Scientist: What sort of surface does this nanobody cover? The target is a DUF4437 domain-containing protein from Gammaproteobacteria, and both chains are numbered sequentially, with no antibody scheme.

Target: MKKFILLIASIIFSQALHAADDIKSVVLKEEKKQFVTVMDPIQFADVYGDASTKSYGRFGKFPANFETPMHVHSHGYRAIVVKGLMTNPFGDEKNAPVMKPGSFWSVKAGDNHKTACVSDVSCEFFVYSEHSFDFKVVDEK

Starting nanobody: QLQLVESGGGLVQAGGSMRLSCAASRNIGLYPVGWHRQAPGKQRELVAKIVWNYKAYADSVKGRFTISRDNTKNTVYLQMNSLKVEDTAVYYCAAVDIFTGEAYWGQGTQVTVSS

The predicted pose of the binder on its target:
Amino acid sequence: MKKFILLIASIIFSQALHAADDIKSVVLKEEKKQFVTVMDPIQFADVYGDASTKSYGRFGKFPANFETPMHVHSHGYRAIVVKGLMTNPFGDEKNAPVMKPGSFWSVKAGDNHKTACVSDVSCEFFVYSEHSFDFKVVDEK
Amino acid sequence: QLQLVESGGGLVQAGGSMRLSCAASRNIGLYPVGWHRQAPGKQRELVAKIVWNYKAYADSVKGRFTISRDNTKNTVYLQMNSLKVEDTAVYYCAAVDIFTGEAYWGQGTQVTVSS
């Protein structure tokens, strides 16, 4: 009886720690975005969380005609196109759909992909994840 | 430790062309790379940069200079055309590790443009 009760309490305590919610009530007006260069020429404007250590949501900005190398992330994310035309080819995909503003994409942890601004104007997107962000370039030799 | 070695500098007449090379000790394609220059008595200035497929130039060289990269040779180039006396400087390449923020500099190569 006493061992069974201790086991249940341990499981419940562990699950409660993993379910911690760091979402906050926020409104960010478009003119209040604060873009900073994080990895030149890529800029971000933070909305909530902290992409370096925990969950986050932020606006990203790419120059016109900009493409990342093939890369992966340790954690997945979700994104929505805000401005410009974007693509997000996975693996060896040659004809990735062109995403207009309002388009959605997501990346699973470990999936090889590129992200590109394919318009002659800069691109902006909103990106969010329940986990921290990293960026690991895949050697394409 | 990423190591960078510039070459291709020298004396050239105004209106001429020259290509600088920045050879890297390992895969240069992973790094943002910039060419900088420092004329006598002036501060060092960024001339051109390349970040993957992204290229940008100082206004003073736009249309005359071209940055490029050959990943098979681990080399970044600066093609300099229509050279002017005011292009005379020591030219440096620099690479930035995107994960650590650490910058690696070459030793520089002298470019002298005579009238």
């Amino acid at each position: 009886m006493k061992k069974f009760i201790l086991l249940i309490a341990s499981i419940i305590f562990s699950q409660a720690l993993h379910a911690a919610d760091d979402i906050k009530s926020v409104v960010l007006k478009e003119e209040k975005k604060q873009f900073v260069t994080v990895m030149d020429p890529i800029q971000f404007a933070d909305v909530y969380g902290d992409a370096s250590t925990k969950s986050y949501g932020r606006f990203g900005k790419f120059p016109a005609n900009f493409e990342t190398p093939m890369h992966v992330h340790s954690h997945g994310y979700r994104a929505i196109v805000v401005k410009g035309l974007m693509t997000n080819p996975f693996g060896d995909e040659k004809n990735a759909p062109v995403m207009k503003p309002g388009s959605f994409w997501s990346v699973k942890a470990g999936d090889n992909h590129k992200t590109a601004c394919v318009s002659d104007v800069s691109c902006e997107f909103f990106v969010y994840s329940e986990h921290s962000f990293d960026f690991k370039v895949v050697d394409e030799k | 430790q990423l190591q960078l070695v510039e070459s291709g500098g020298g004396l050239v007449q105004a209106g001429g062309s020259m290509r600088l090379s920045c050879a890297a000790s390992r895969n240069i394609g992973l790094y943002p790379v910039g060419w900088h220059r420092q004329a006598p008595g002036k501060q060092r200035e960024l001339v051109a940069k390349i970040v993957w497929n992204y290229k940008a130039y100082a206004d003073s060289v736009k249309g005359r200079f071209t940055i490029s990269r050959d990943n098979t040779k681990n080399t970044v180039y600066l093609q300099m055309n229509s050279l002017k006396v005011e292009d005379t400087a020591v030219y440096y390449c620099a690479a930035v590790d995107i994960f650590t923020g650490e910058a690696y500099w070459g030793q520089g190569t002298q470019v002298t443009v005579s009238s």

Colleague: It covers several loops and some adjoining strand, where phenylalanines, prolines, a methionine and a valine lie among charged and polar residues. The structures are computed, and each change in binding reflects how a prediction rates the interface, with nothing measured.

Scientist: The starting design is our template until a variant beats it. Its V96, in CDR3, has no steady contact with the target. Does V96→T do anything to predicted binding at all?

Colleague: Not really, it's predicted to be neutral. Threonine also stays clear of the target, which probably explains why. The binder's I98 loses contact with target F135 at no apparent cost.

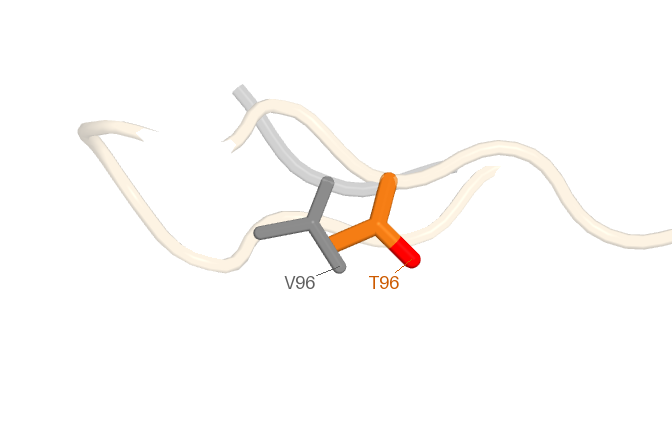
V96→T, with the old side chain gray and the new one orange; target residues, blue in other close-ups, are too distant to appear. Here and below, any dashes link polar atoms that lie close in one sampled model; the description keeps to bonds found in a majority of the models.

Scientist: How does predicted affinity change with V51→A/I98→V/G101→K? V51 in CDR2 rests on target D40 and P41. In CDR3, I98 meets target M39 and F135, while G101 has no stable partner.

Colleague: It holds steady. The smaller A51 and V98 only graze the target, and binder W52 loses target T68, but K101 hydrogen-bonds to the backbone of target V38. Gains and losses may cancel.

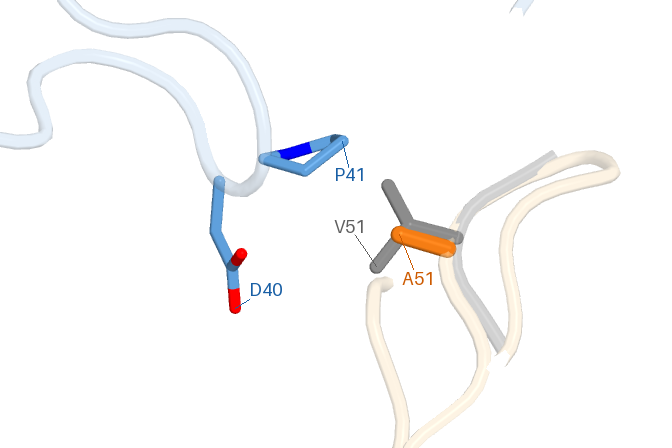
V51→A beside target D40 and P41.

Scientist: Y54 in CDR2 lies against target P41, P63 and F66. Would Y54→V be predicted to mature affinity?

Colleague: No, it sharply erodes predicted affinity, and the binder can't be placed reliably. Aromatic rings stack well against proline and phenylalanine, and valine is probably too short to span that patch.

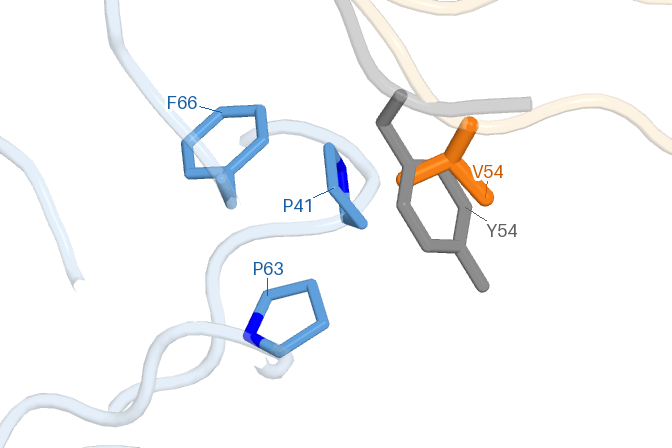
Y54→V with target P41, P63 and F66.

Scientist: Is K49→R/W52→Y/F99→M predicted to give tighter binding, and so worth synthesizing? In CDR2, K49 forms a salt bridge with target D40, and W52 nestles among target M39, F66, T68, P69 and F135. F99 in CDR3 touches target F135 and K136.

Colleague: No, it's predicted to bind far worse, with no trustworthy structure to inspect. Each mutation looks conservative, but keeping charge or hydrophobicity doesn't preserve shape. The loss can't be assigned to any one of them.

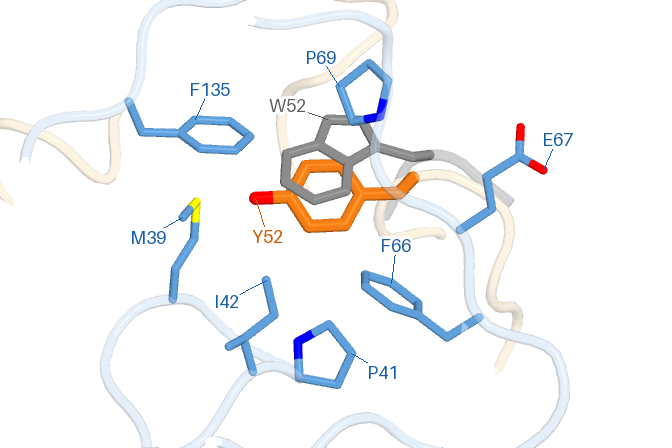
W52→Y, laid onto the template's pose, with target residues including M39, F66, P69 and F135.

Scientist: Does Y54→L affect modelled binding? It puts leucine where the ring meets target P41, P63 and F66.

Colleague: Yes, it weakens predicted binding, though less drastically than valine. The new contacts are uncertain. Leucine's extra reach may recover some packing without replacing a flat aromatic face.

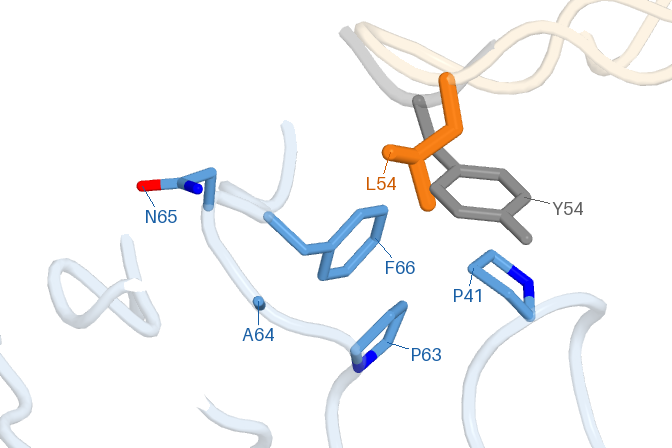
Y54→L near target P41, P63, N65 and F66.

Scientist: Describe the effect of N27→D/W52→M/N53→G. N27 in CDR1 just brushes target D139, and W52 sits in the patch around target F66 and F135. N53 in CDR2 leans on target F66 and E67 and hydrogen-bonds to the target backbone at N65 and E67.

Colleague: Predicted affinity falls steeply, and no dependable arrangement emerges. Methionine lacks tryptophan's broad ring and glycine has no side chain to offer hydrogen bonds, so either could hurt, but the three mutations aren't separated here.

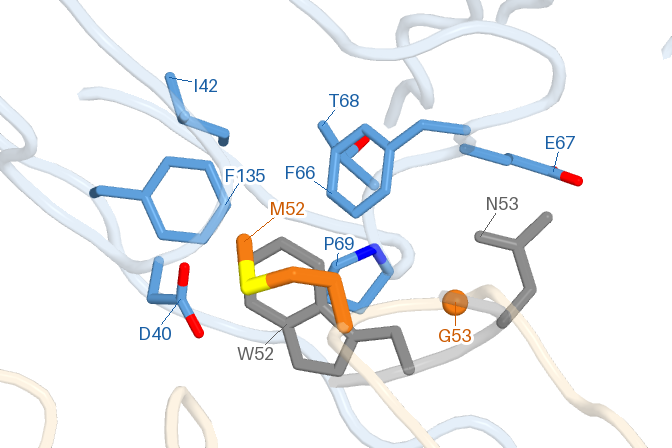
W52→M/N53→G with target residues including F66, E67, P69 and F135.

Scientist: Would W52→V/Y54→V/I98→K mature predicted affinity? It replaces both binder rings touching target F66, plus the isoleucine on target M39 and F135.

Colleague: No, modelled affinity erodes badly, leaving the binder's position unclear. Y54→V alone is enough for a large loss. Shrinking W52 and bringing a charge to a hydrophobic patch may add to it.

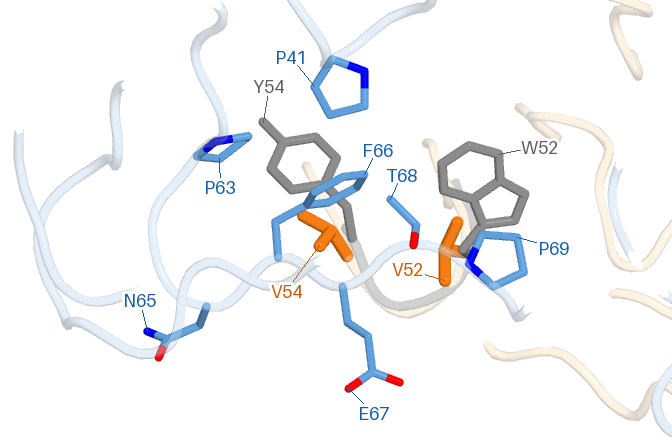
W52→V/Y54→V, overlaid on the template's pose, near target P41, P63, F66 and P69.

Scientist: Is W52→L alone worth making? It keeps a hydrophobic residue where tryptophan touches target M39, F66, T68, P69 and F135.

Colleague: No, it's expected to bind much worse. There are no reliable new contacts to read, but hydrophobicity alone seems insufficient. Bridging those separate stretches of target probably takes tryptophan's wide double ring.

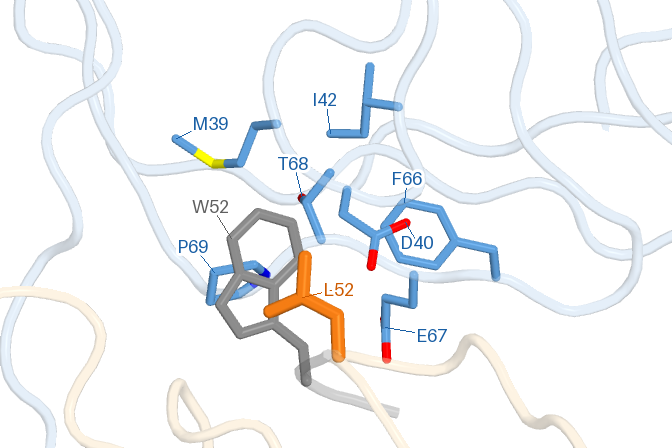
W52→L amid target residues including M39, F66, T68 and P69.

Scientist: Does trimming the side chain on target M39 and F135, with I98→A, make any difference?

Colleague: Not really, the prediction is neutral. Alanine only skims target M39, and binder F99 loses target K136, so those contacts appear to contribute little.

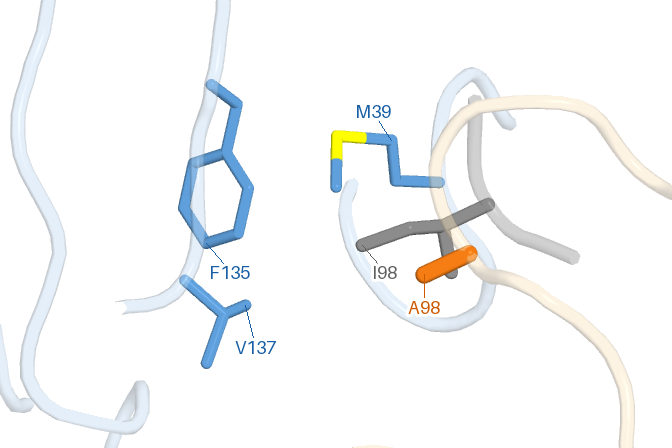
I98→A with target M39, F135 and V137.

Scientist: What happens to computed affinity with L30→V/N53→Q/F99→Y? L30 in CDR1 touches target V137, N53 bonds to the target backbone at N65 and E67, and F99 rests on target F135 and K136.

Colleague: Predicted affinity drops a long way, and the complex is too uncertain to interpret. Glutamine might overshoot asparagine's hydrogen bonds, though the shorter valine or tyrosine's added hydroxyl could also be responsible.

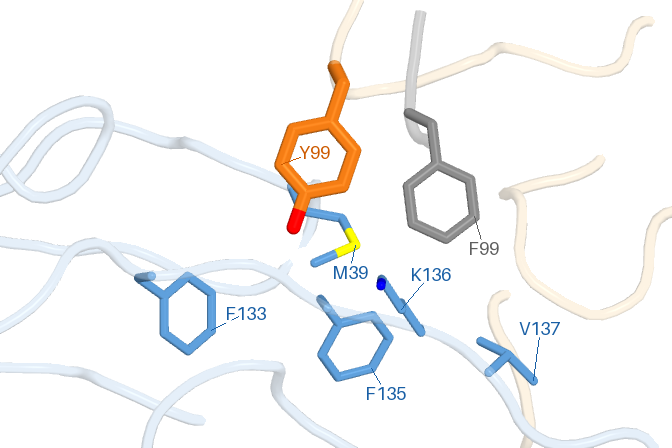
F99→Y, superimposed on the template's pose, near target M39, F135, K136 and V137.

Scientist: Is V51→Y, at the contact with target D40 and P41, expected to be an affinity-maturing mutation?

Colleague: No, computed affinity erodes severely, with no convincing fit. Alanine is tolerated here alongside other mutations, so the likely trouble is too little room for a ring.

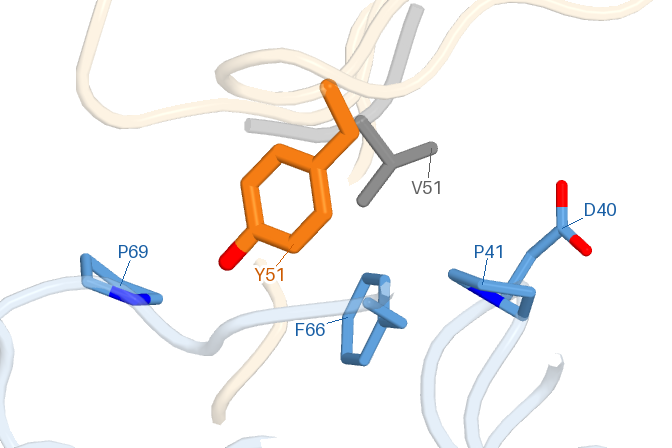
V51→Y with target D40, P41, F66 and P69.

Scientist: Would G101→K by itself be worth synthesizing? That CDR3 glycine makes no lasting contact.

Colleague: Yes, likely worth it: predicted binding improves, and this becomes the template. K101 hydrogen-bonds to the backbone of target V38, in a strand, although binder I98 loses target F135. The added bond plausibly supplies the gain, which V51→A/I98→V seems to mask in the earlier combination.

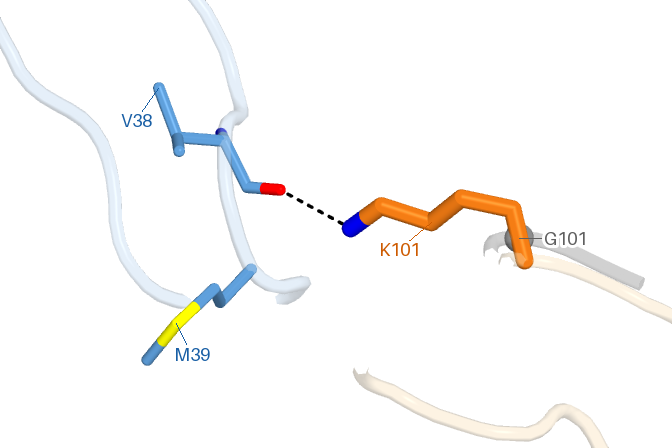
G101→K beside target V38 and M39.

Scientist: With K101 in place, does G29→I do anything? This glycine, in CDR1, also lacks a steady partner.

Colleague: Yes, it greatly strengthens predicted binding, and the template now carries both mutations. I29 settles against target V137. Burying two branched hydrophobic side chains together is a likely reason, and replacing a flexible glycine may also steady the loop.

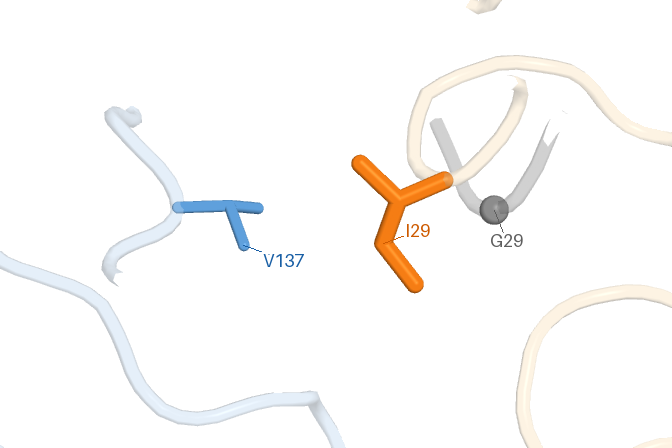
G29→I beside target V137, with the previous binder laid onto the new pose.

Scientist: How does modelled affinity respond to P32→A/V96→T/I98→V? P32 in CDR1 grazes target D40, V96 has no regular contact, and I98 touches target M39.

Colleague: Predicted affinity stays level, so the template is unchanged. Each replacement behaves much like its predecessor, which probably explains the result. Binder W52 picks up contact with target M39, absent in the current template, without evident benefit.

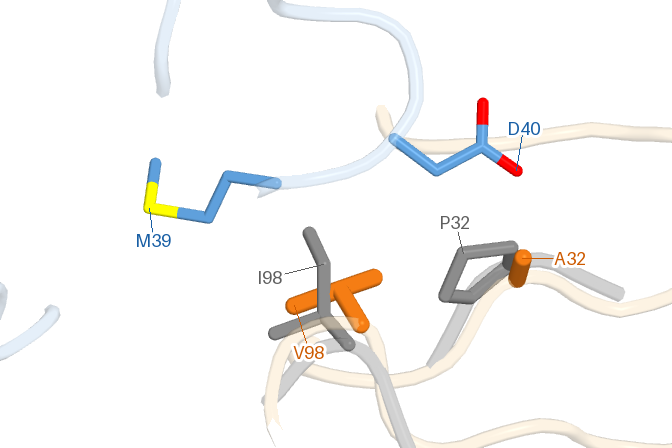
P32→A/I98→V with target M39 and D40.

Scientist: Would Y54→T mature this template? It keeps a hydroxyl where tyrosine meets target P41, P63 and F66.

Colleague: No, it erodes predicted affinity heavily, and the binder's placement is unresolved. Valine, leucine and threonine all fall short, suggesting that the ring's size and flatness are what count.

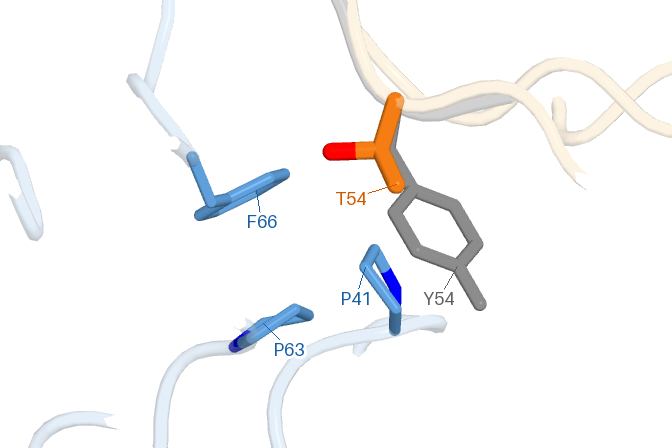
Y54→T, set onto the template's pose, with target P41, P63 and F66.

Scientist: W52 now contacts target F66, T68, P69 and F135. Is W52→K worth making, going by its predicted binding?

Colleague: No, it's predicted to be far weaker, with no credible binding geometry. Lysine is narrow and charged, so it probably covers this largely nonpolar patch poorly and is costly to bury.

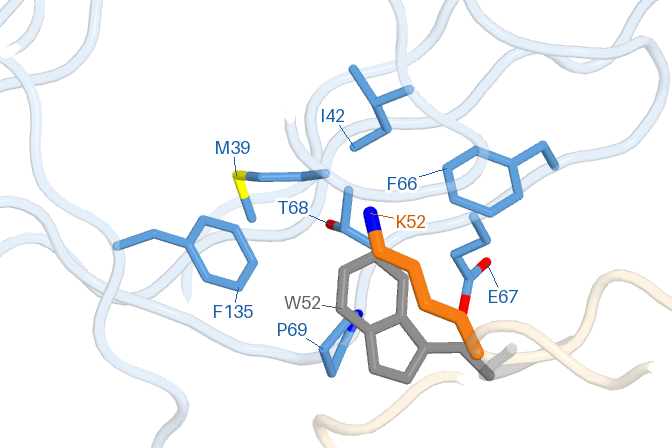
W52→K, placed on the template's pose, near target F66, T68, P69 and F135.

Scientist: Does P32→A/I98→V/F99→L change predicted binding? In the template, P32 brushes target D40, I98 touches target M39, and F99 lies on target M39 and F135.

Colleague: Yes, it strengthens modelled binding, and all three mutations join the template. A32 sits against target D40, while V98 and L99 both meet target M39. P32→A/I98→V is neutral when paired with V96→T, which points to F99→L, at least in this combination. Leucine may fit the methionine better, but it gives up target F135, so the contacts don't fully explain the gain.

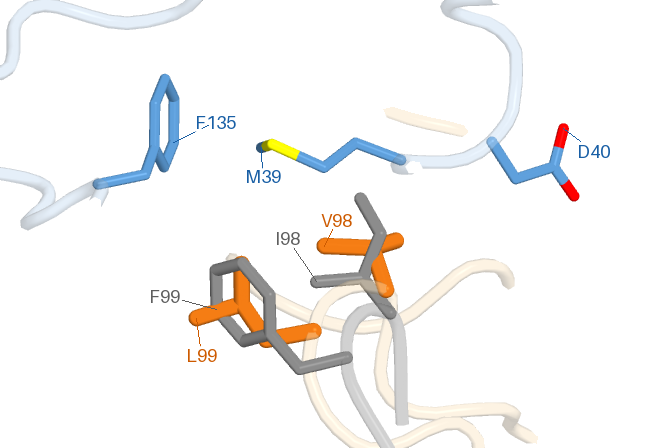
I98→V/F99→L with target M39, D40 and F135.

Scientist: Describe the change from I29→L/L30→F/W52→S. I29 touches target V137, L30 touches target F135 and V137, and W52 spans target F66, T68, P69 and F135.

Colleague: Predicted affinity falls sharply, and the binder shifts. L29 keeps target V137, and F30 spreads over target M39, P69, F135 and V137. S52 retains target F66 and hydrogen-bonds to the backbone of target E67, while binder K49 loses its packing against target D40. The new contacts apparently can't make up for losing tryptophan, which fits the other W52 variants, though the CDR1 mutations may contribute.

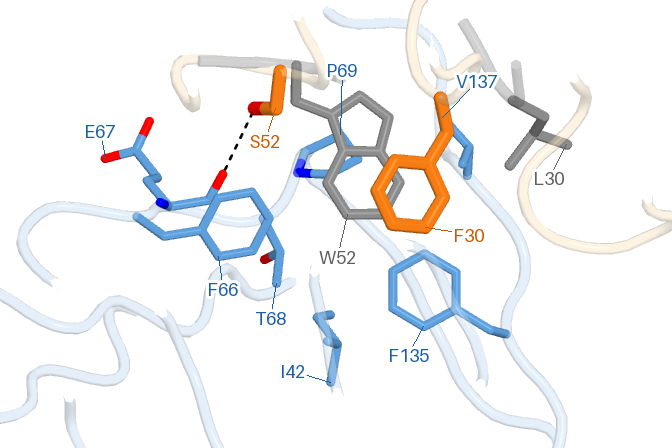
L30→F/W52→S with target residues including F66, E67, P69, F135 and V137.

Scientist: Which design comes out best overall?

Colleague: The one carrying G29→I/P32→A/I98→V/F99→L/G101→K. It's predicted to bind far better than the start, with a confidently modelled interface.

Its sequence is: QLQLVESGGGLVQAGGSMRLSCAASRNIILYAVGWHRQAPGKQRELVAKIVWNYKAYADSVKGRFTISRDNTKNTVYLQMNSLKVEDTAVYYCAAVDVLTKEAYWGQGTQVTVSS

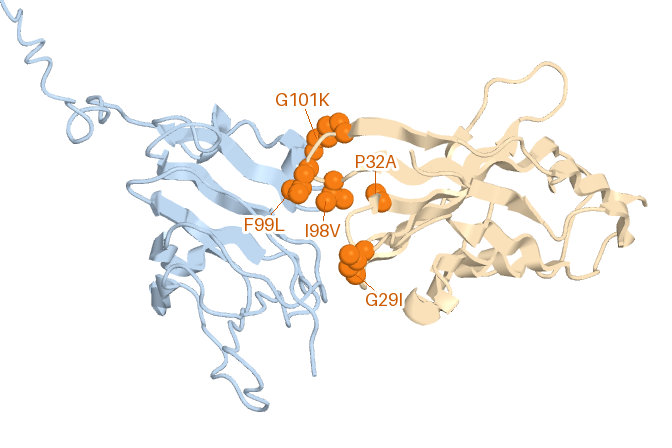
The whole final complex, with the target pale blue, the binder pale orange and side chains that differ from the start as orange spheres.

Scientist: So what does this target want from a binder?

Colleague: The predictions favor an aromatic core in CDR2, with tryptophan at 52 across target F66, T68, P69 and F135, and tyrosine at 54 against target P41, P63 and F66. Beside them, position 51 suits a small side chain. The binder's K49 pairs with target D40, and its N53 bonds to the target backbone at N65 and E67. Both look worth keeping, though neither is varied alone.

Around that core, the predictions favor isoleucine at 29, joining binder L30 on target V137, and lysine at 101 to reach the backbone of target V38. Leucine at 99 suits target M39, at least alongside binder A32 and V98. Position 96 tolerates threonine, and 98 tolerates smaller nonpolar residues. The predictions argue against putting a bulky ring at 51, or trading either CDR2 aromatic for a smaller aliphatic, polar or charged side chain.